# Designing a minibinder for a Streptomyces helix-turn-helix protein

The target is a helix-turn-helix domain containing protein from Streptomyces acidiscabies, possibly one domain of it.

Target sequence: MTLDQVARQAGVGIGTLYRHFPSREALVEALYREEVEQLCASVDTLLAQLRPDLALRSWMDHFADYVEAKREMGDALRALIDTGVVTAATSRERLAGALRHLLAAGAADGTLRADLRAEDMVTAVVGMVSATAIAGGREQLGRLFDLMLDAARGRVGEHGT

Starting binder: SAAAVFAEAFERFLEAVEESGGENPEELLRYFAILVELYRRILRGEDPEEIERLLREFMEELQ

In silico complex, binder last:
Amino acid sequence: MTLDQVARQAGVGIGTLYRHFPSREALVEALYREEVEQLCASVDTLLAQLRPDLALRSWMDHFADYVEAKREMGDALRALIDTGVVTAATSRERLAGALRHLLAAGAADGTLRADLRAEDMVTAVVGMVSATAIAGGREQLGRLFDLMLDAARGRVGEHGT
Amino acid sequence: SAAAVFAEAFERFLEAVEESGGENPEELLRYFAILVELYRRILRGEDPEEIERLLREFMEELQ
């Protein structure tokens, strides 16, 4: 693959966003915005291919991969950028918005509980990933995600199966 | 690691932007688009060896 092919895959939206480059901090902010957009886009991709409950479980894995890559990137970028986690609250709201779509689809087709709150789901997944974020913790994280999916299904294995 | 090479490439890009005074956006917009796409690929866990090769080529072009 060439750099020209990579540039074309970045899309037109990038090319029109910056007629004049902003501060170093704003360029970092633009980069962090791309992270959140990739996670949100993964919800729609998964829902196009999977039942909502399976899409949720797959998304948890995608989120874990994203956090691993972000931690490595944040460590590497720290010397360049004195920003702190300025976008954390905005990132959670964007993720909750994408998950509301997924959870609504699951409630509509009966694969997920109708009383799930997207904000709680984001908090729980972030918490589990943060708690197990040490190398070698991924196996435990998978077991925790399986438990979370069972809870999100609600009645699976109780009365209706 | 691909993250370490990316940070180096991003630093060089930021230096180029600062040297331009923020002007001349067409050439630098292409470089930023490349960085954004490679960043997306790192986050998706794509081929780190190819990403590193592309980032090193990027830094050579930027010089």

All structures and outcomes here are computed predictions of the binding interface, not measurements.

## Design 1: E to I at position 18, P to A at 25, I to L at 34

The parent, always the best design so far, is initially the starting binder. Its E18 forms a salt bridge with target R24, P25 grazes target R19 and F21, and I34 packs against target L3, V6 and A7. Is the effect of these substitutions on predicted affinity enhancing, neutral or detrimental?

Prediction: Strongly detrimental. No reliable pose emerges, so contacts cannot explain the loss. Removing a charge pair or reshaping a packed side chain could contribute. The parent stays.

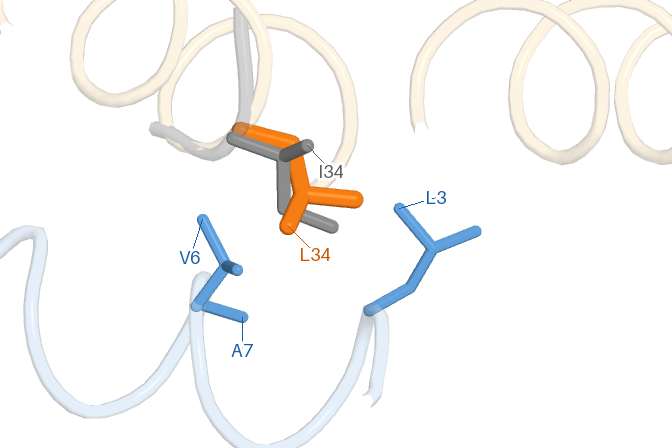
I to L at position 34 beside target L3, V6 and A7, with the old side chain gray, the new one orange and target residues blue. Here and below, any dashes link polar atoms that lie close in one sampled model; the description keeps to bonds found in a majority of the models.

## Design 2: F to W at position 10, P to F at 25, E to L at 37

Binder F10 rests on target V28 and L31, P25 grazes target R19 and F21, and E37 meets target V6, Q9 and A10. Do these substitutions improve modelled binding, or are they a liability?

Prediction: They are a serious liability and are dropped. The pose is uncertain, so crowding by the larger rings is only a guess.

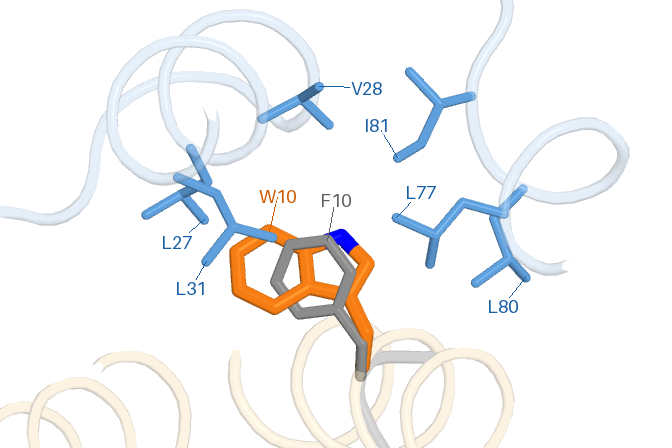
F to W at position 10, overlaid on the parent's pose, near target L27, V28, L31 and L77.

## Design 3: F to Y at position 13, F to L at 58

Binder F13, in helix 1, packs against target F21, and F58, in helix 3, against target L3. Determine whether computed binding rises.

Prediction: No, it stays about flat, and the parent is kept. Binder Y13 only brushes target F21, while L58 still covers target L3, suggesting that neither site strictly needs phenylalanine.

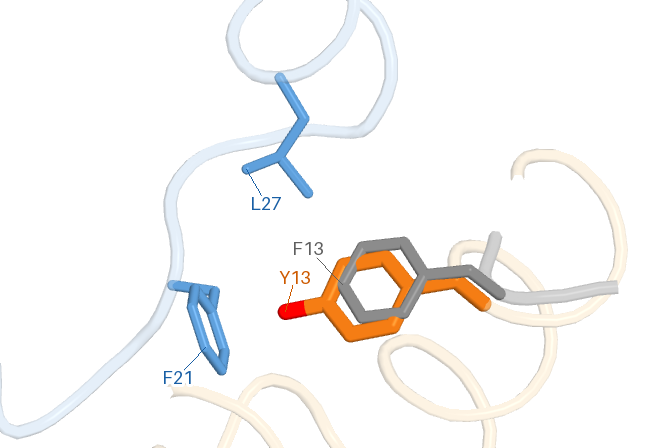
F to Y at position 13, with target F21 and L27.

## Design 4: A to N at position 3, A to R at 4, E to Q at 61

Early in helix 1, binder A3 touches target M73 and A4 grazes target A76. Binder E61 lies against target L3. Classify the effect on predicted affinity.

Prediction: Enhancing. Binder N3 packs against target A69, E72 and M73 and hydrogen-bonds to E72. Binder R4 just reaches that glutamate, and Q61 keeps the old contact. An amide donating to a carboxylate is a plausible gain, though no substitution is tested alone. All three carry forward.

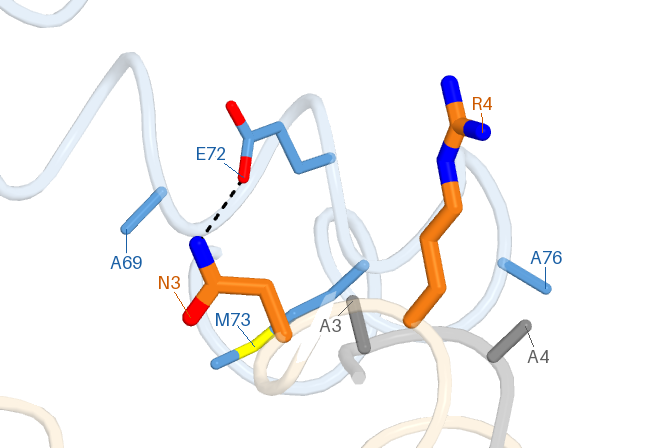
A to N at position 3 and A to R at 4, with target A69, E72, M73 and A76.

## Design 5: L to S at position 14, L to R at 29, E to D at 46

Binder L14 leans on target R24, L29 on target loop residue P22, and E46 has no lasting contact. Is this set expected to help binding or hinder it?

Prediction: It helps, and this becomes the parent. Binder S14 adds a hydrogen bond to target R24, R29 still meets target P22, and D46 stays clear. Binder F10 also gains target R24 and V28. A hydroxyl may suit the arginine better than leucine does.

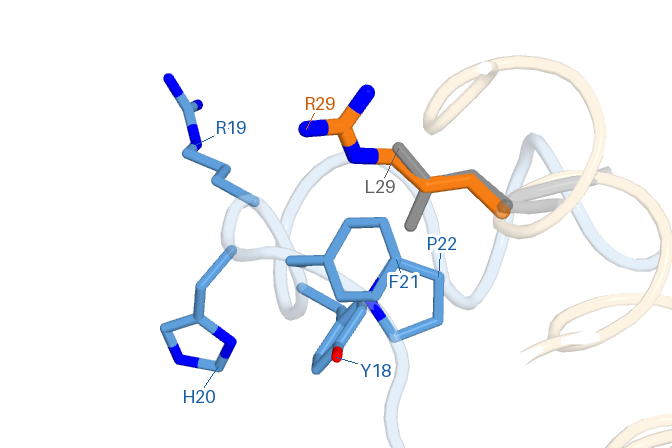
L to R at position 29, beside the target loop from Y18 to P22.

## Design 6: F to V at position 10, P to D at 25, L to M at 43

Binder F10 now sits among target R24, L27, V28, L31 and L77. Binder P25 touches target F21, and L43 meets target E34, E35, Q38 and Y66. Does predicted binding rise?

Prediction: No, it falls sharply, and the parent stays. Binder V10 reaches only target L27 and L77, D25 loses contact, and M43 shifts toward target A69 and K70. Valine probably underfills this largely hydrophobic pocket, although the other substitutions may contribute.

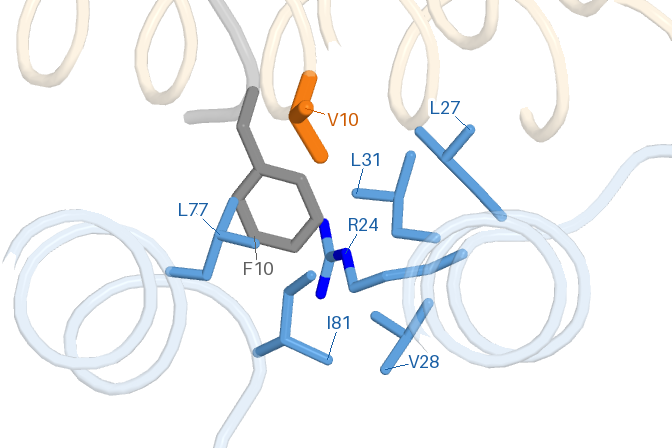
F to V at position 10, among target R24, L27, V28, L31 and L77.

## Design 7: R to N at position 4, E to M at 11

Binder R4 skims target E72, while E11 forms a salt bridge with target R24. Is the modelled effect on affinity enhancing, neutral or detrimental?

Prediction: Strongly detrimental, so both are discarded. Binder N4 still skims target E72, but M11 turns to target L80 and I81, and binder S14 loses its hydrogen bond. The new hydrophobic contact apparently cannot replace the polar partners of target R24.

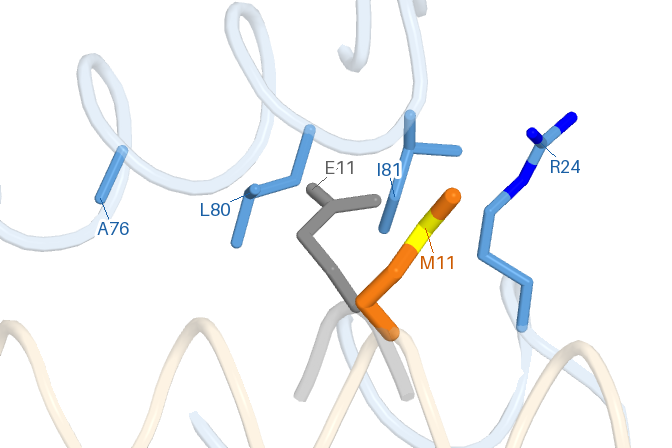
E to M at position 11, with target R24, L80 and I81.

## Design 8: A to L at position 7, F to Y at 13, L to R at 35

Binder A7 touches target M73, while F13 and L35 both pack against target L27. Do these substitutions improve computed binding, or are they a liability?

Prediction: They are a major liability, with no dependable pose, and the parent stays. Tyrosine at 13 is tolerated in design 3, so suspicion falls more on bulk at 7 or a charge against the target leucine.

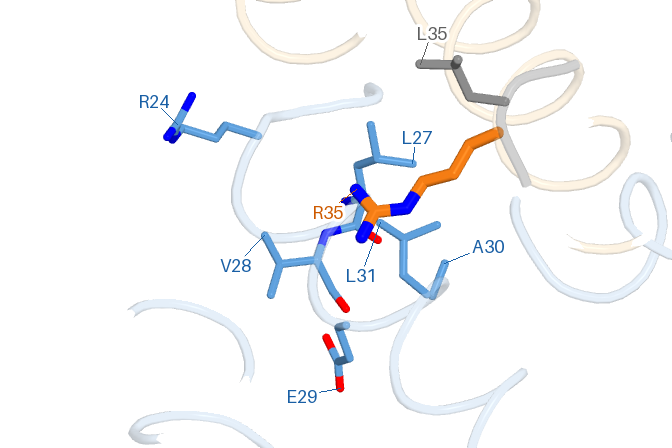
L to R at position 35, overlaid on the parent's pose, near target L27, A30 and L31.

## Design 9: N to P at position 3, R to A at 4, V to I at 36

Binder N3 hydrogen-bonds to target E72, which R4 grazes. In helix 2, binder V36 packs against target I14 and E34. Determine whether predicted binding rises.

Prediction: No, it falls, and the parent is kept. Binder I36 keeps both partners and A4 brushes target A76. Proline still packs at position 3 but cannot donate a hydrogen bond. That loss, along with the bond from binder S14 to target R24, may explain the decline.

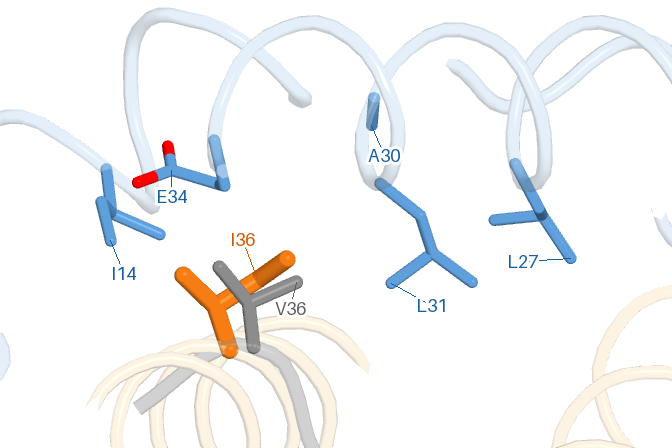
V to I at position 36, with target I14, L31 and E34.

## Design 10: N to A at position 3, R to L at 29, Y to N at 31

Binder N3 bonds to target E72, R29 lies on target P22, and Y31 has no stable target partner. Classify the expected effect on affinity.

Prediction: Strongly detrimental, and the set is dropped. Binder A3 packs without bonding, L29 moves to target Y18, and N31 stays clear. Binder S14 also loses its bond to target R24. Undoing these polar contacts probably matters, and losing Y31 might loosen the binder's own fold.

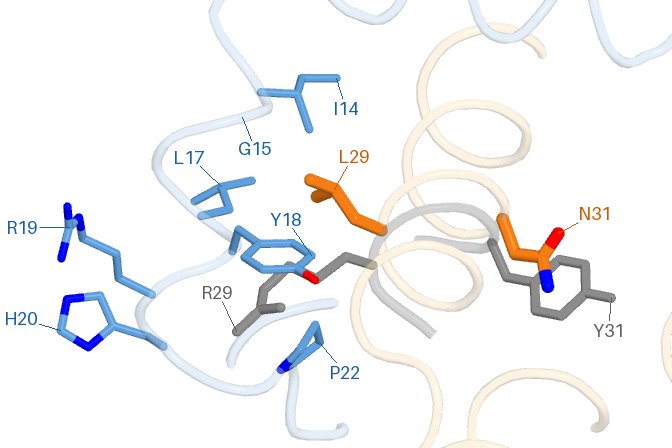
R to L at position 29 and Y to N at 31, near target I14, Y18, R19 and P22.

## Design 11: V to A at position 36, R to M at 44, E to F at 50

Binder V36 contacts target I14 and E34, R44 grazes target Q38, and E50 hydrogen-bonds to the backbone of target M1. Does modelled binding benefit or suffer?

Prediction: It suffers greatly, so the parent stays. Binder A36 keeps only target I14, M44 packs on target Q38, and F50 packs on target M1. The added packing seems poor compensation for the smaller side chain at 36 and the hydrogen bonds lost at binder positions 50 and 14.

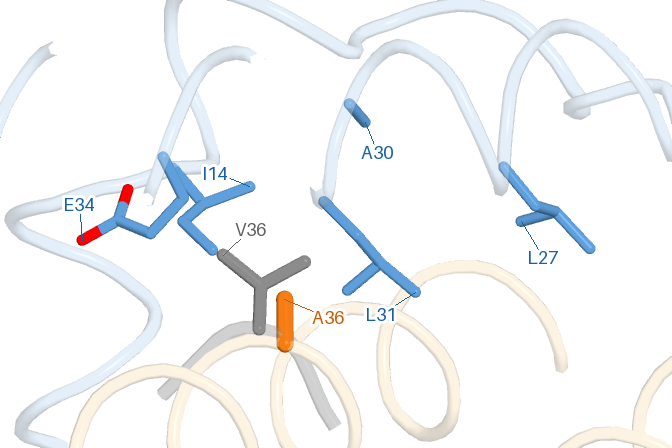
V to A at position 36, with target I14, L31 and E34.

## Design 12: N to A at position 3, F to A at 32

Binder N3 bonds to target E72, and F32 spreads across target Y18, P22, A26, L27 and A30. Does computed binding rise?

Prediction: No, it falls, and neither substitution is kept. Binder A3 touches only target M73, A32 hardly reaches target L27, and the salt bridge from binder E11 to target R24 disappears. The lost polar bonds or the missing ring could be responsible.

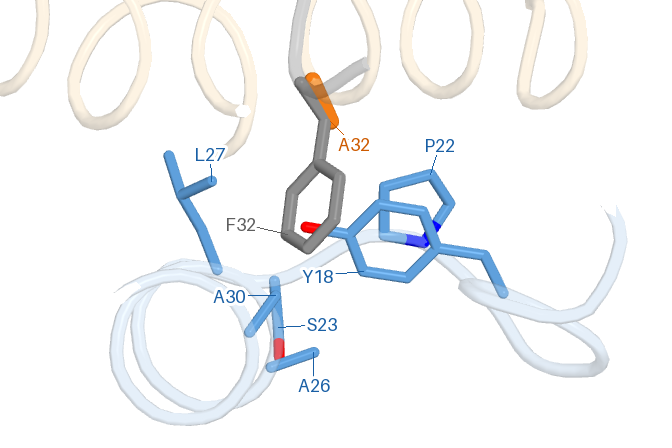
F to A at position 32, with target Y18, P22, A26, L27 and A30.

## Design 13: A to G at position 7, E to N at 37

Binder A7 packs against target M73, and E37 against target V6 and A10. Is the effect on predicted affinity enhancing, neutral or detrimental?

Prediction: Enhancing, and both carry forward. Binder N37 hydrogen-bonds to the backbone of target V6 and Q9. Binder G7 draws back from target M73, which binder I42 now touches. A short, neutral amide probably suits this backbone better than a carboxylate, though glycine may share the credit.

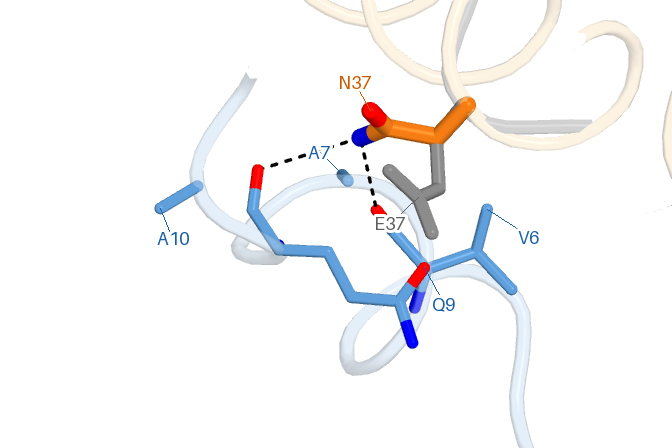
E to N at position 37, with target V6, A7, Q9 and A10.

## Design 14: E to Q at position 11, S to L at 20, L to K at 43

Binder E11 pairs with target R24, S20 brushes target F21, and L43 packs among target E34, E35, Q38 and Y66. Are these substitutions expected to improve binding, or are they a liability?

Prediction: They are a severe liability, and the parent stays. Without a trustworthy pose the cause is open. Glutamine gives up the charge pair, and lysine may pack poorly despite the nearby target acids.

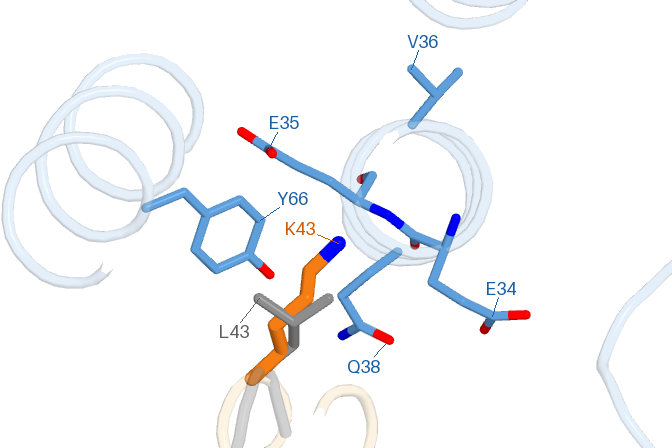
L to K at position 43, overlaid on the parent's pose, near target E34, E35, Q38 and Y66.

## Design 15: N to P at position 24, F to A at 32

Binder N24, in a loop, makes no steady contact, while F32 covers target Y18, P22, A26, L27 and A30. Determine whether modelled binding rises.

Prediction: No, it stays about level, and the parent is kept. Binder P24 remains clear and A32 meets target L17. Binder E18 gains a salt bridge to target R24, perhaps compensating. The ring at 32 thus seems dispensable here, so it may not explain design 12's decline.

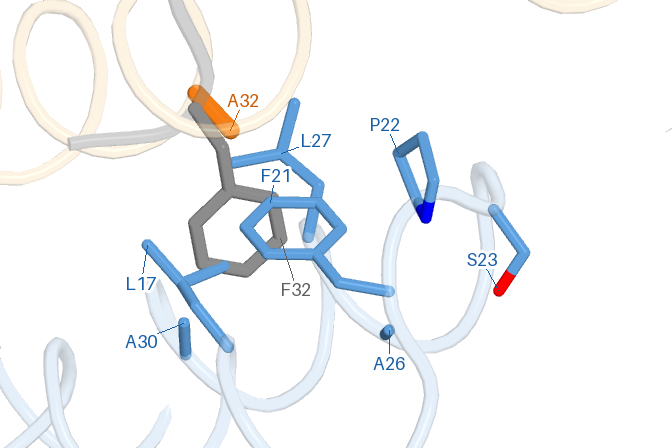
F to A at position 32, with target L17, P22, A26 and L27.

## Design 16: E to Y at position 11, S to E at 14, R to Y at 40

Binder E11 and S14 both hold target R24, and R40 forms a salt bridge with target E34. Classify the effect on computed affinity.

Prediction: Strongly detrimental, and all three are dropped. The complex has no reliable pose. Removing both salt bridges is a plausible cause that the new glutamate apparently fails to offset.

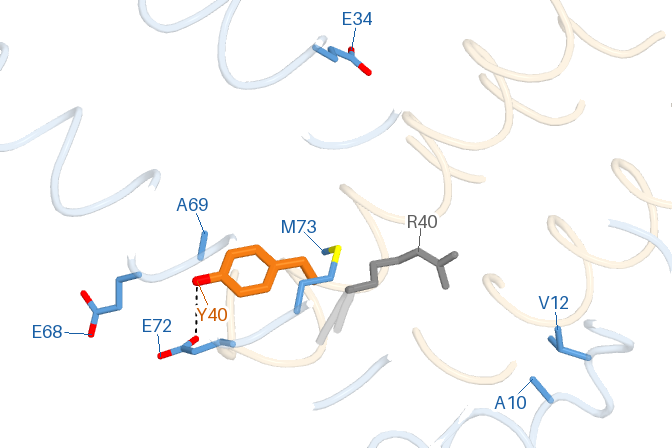
R to Y at position 40, with target A10, V12 and E34.

## Design 17: S to M at position 1, S to V at 14, Q to R at 61

Binder S1 grazes target E72, S14 hydrogen-bonds to target R24, and Q61 lies on target L3. Does this set help predicted binding or hinder it?

Prediction: It hinders binding, so the parent stays. Binder M1 makes no lasting contact, V14 packs without bonding, and R61 gains a salt bridge to target D4. That gain seems outweighed by losing the hydroxyl and the bonds from binder R29 and N37 to the backbone of target H20 and V6, respectively.

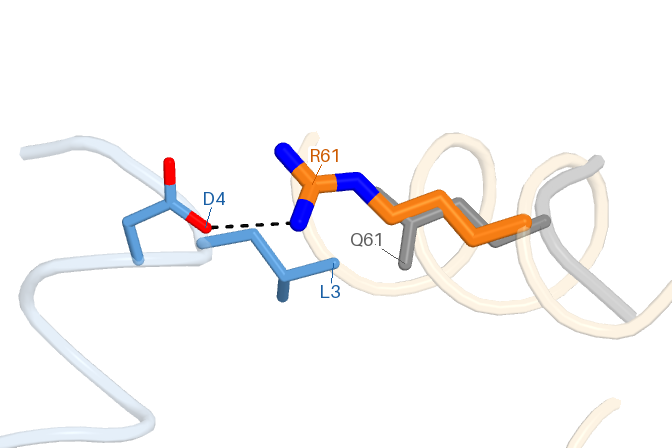
Q to R at position 61, with target L3 and D4.

## Design 18: L to E at position 38, R to Y at 53

Binder L38 packs against target V6, and R53 hydrogen-bonds to the backbone of target M1. Is binding expected to rise?

Prediction: No, it falls steeply, and the parent stays. The pose is uncertain, but a charge against valine and the loss of arginine's backbone bond are both plausible costs.

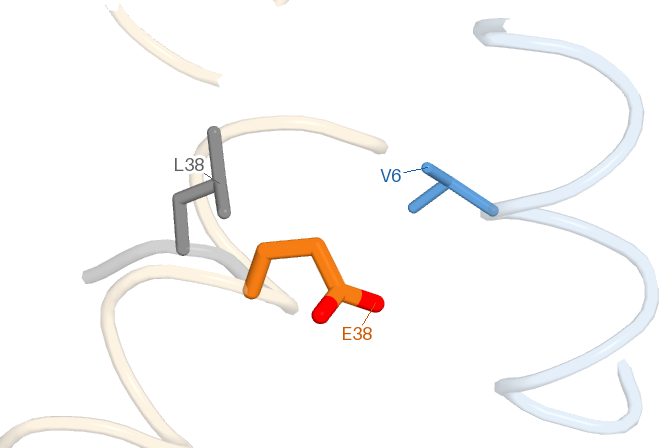
L to E at position 38, with target V6.

## Design 19: Y to R at position 39, L to V at 43, F to V at 58

Binder Y39 packs against target L31 and M73, L43 against target E34, E35, Q38 and Y66, and F58 against target L3. Is the modelled effect on affinity enhancing, neutral or detrimental?

Prediction: Strongly detrimental, and the set is dropped. The pose shifts. Binder R39 forms a salt bridge with target E35 but leaves target L31, V43 retains only target Y66, and V58 keeps target L3. Binder S14 loses its bond too. Reduced hydrophobic packing probably outweighs the new charge pair.

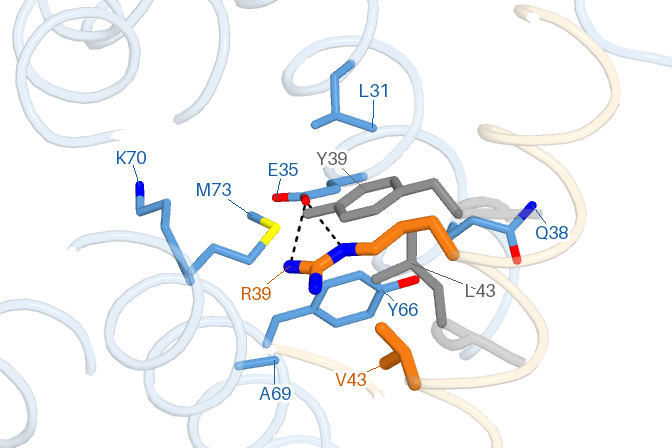
Y to R at position 39 and L to V at 43, with target L31, E35, Y66 and M73.

## The best design

Design 13, which inherits the substitutions of designs 4 and 5, is best overall. Its modelled interface is confident, and it is predicted to bind far better than the starting binder.

Final binder: SANRVFGEAFERFSEAVEESGGENPEELRRYFAILVNLYRRILRGDDPEEIERLLREFMEQLQ

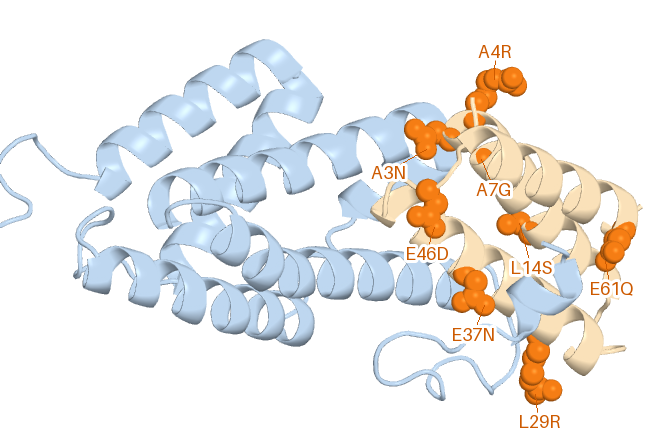
The final complex, with the target pale blue, the binder pale orange and side chains that differ from the start as orange spheres.

## What this target wants from a binder

Because substitutions come in groups, each preference is an inference. The predictions favor a hydrophobic center, with binder F6, F10, L35 and Y39 covering target L27, V28, L31, M73 and L77. Binder L43 extends the packing to target Y66, while I34, L38 and helix 3 cover target L3 and V6.

Around that center, they favor well-placed polar groups. Target R24 takes an acid at binder position 11 and a hydroxyl at 14. Amides at binder positions 3 and 37 reach target E72 and the backbone of target V6 and Q9, respectively. Binder arginines at 29 and 53 bond to target backbone, and those at 30 and 40 pair with target D4 and E34.

The predictions disfavor resizing binder F10, adding bulk at position 7, placing charges at 35, 38, 39 or 43, and trading established polar bonds for extra hydrophobic contact. Binder positions 13, 32 and 58 appear more forgiving, depending on what changes with them.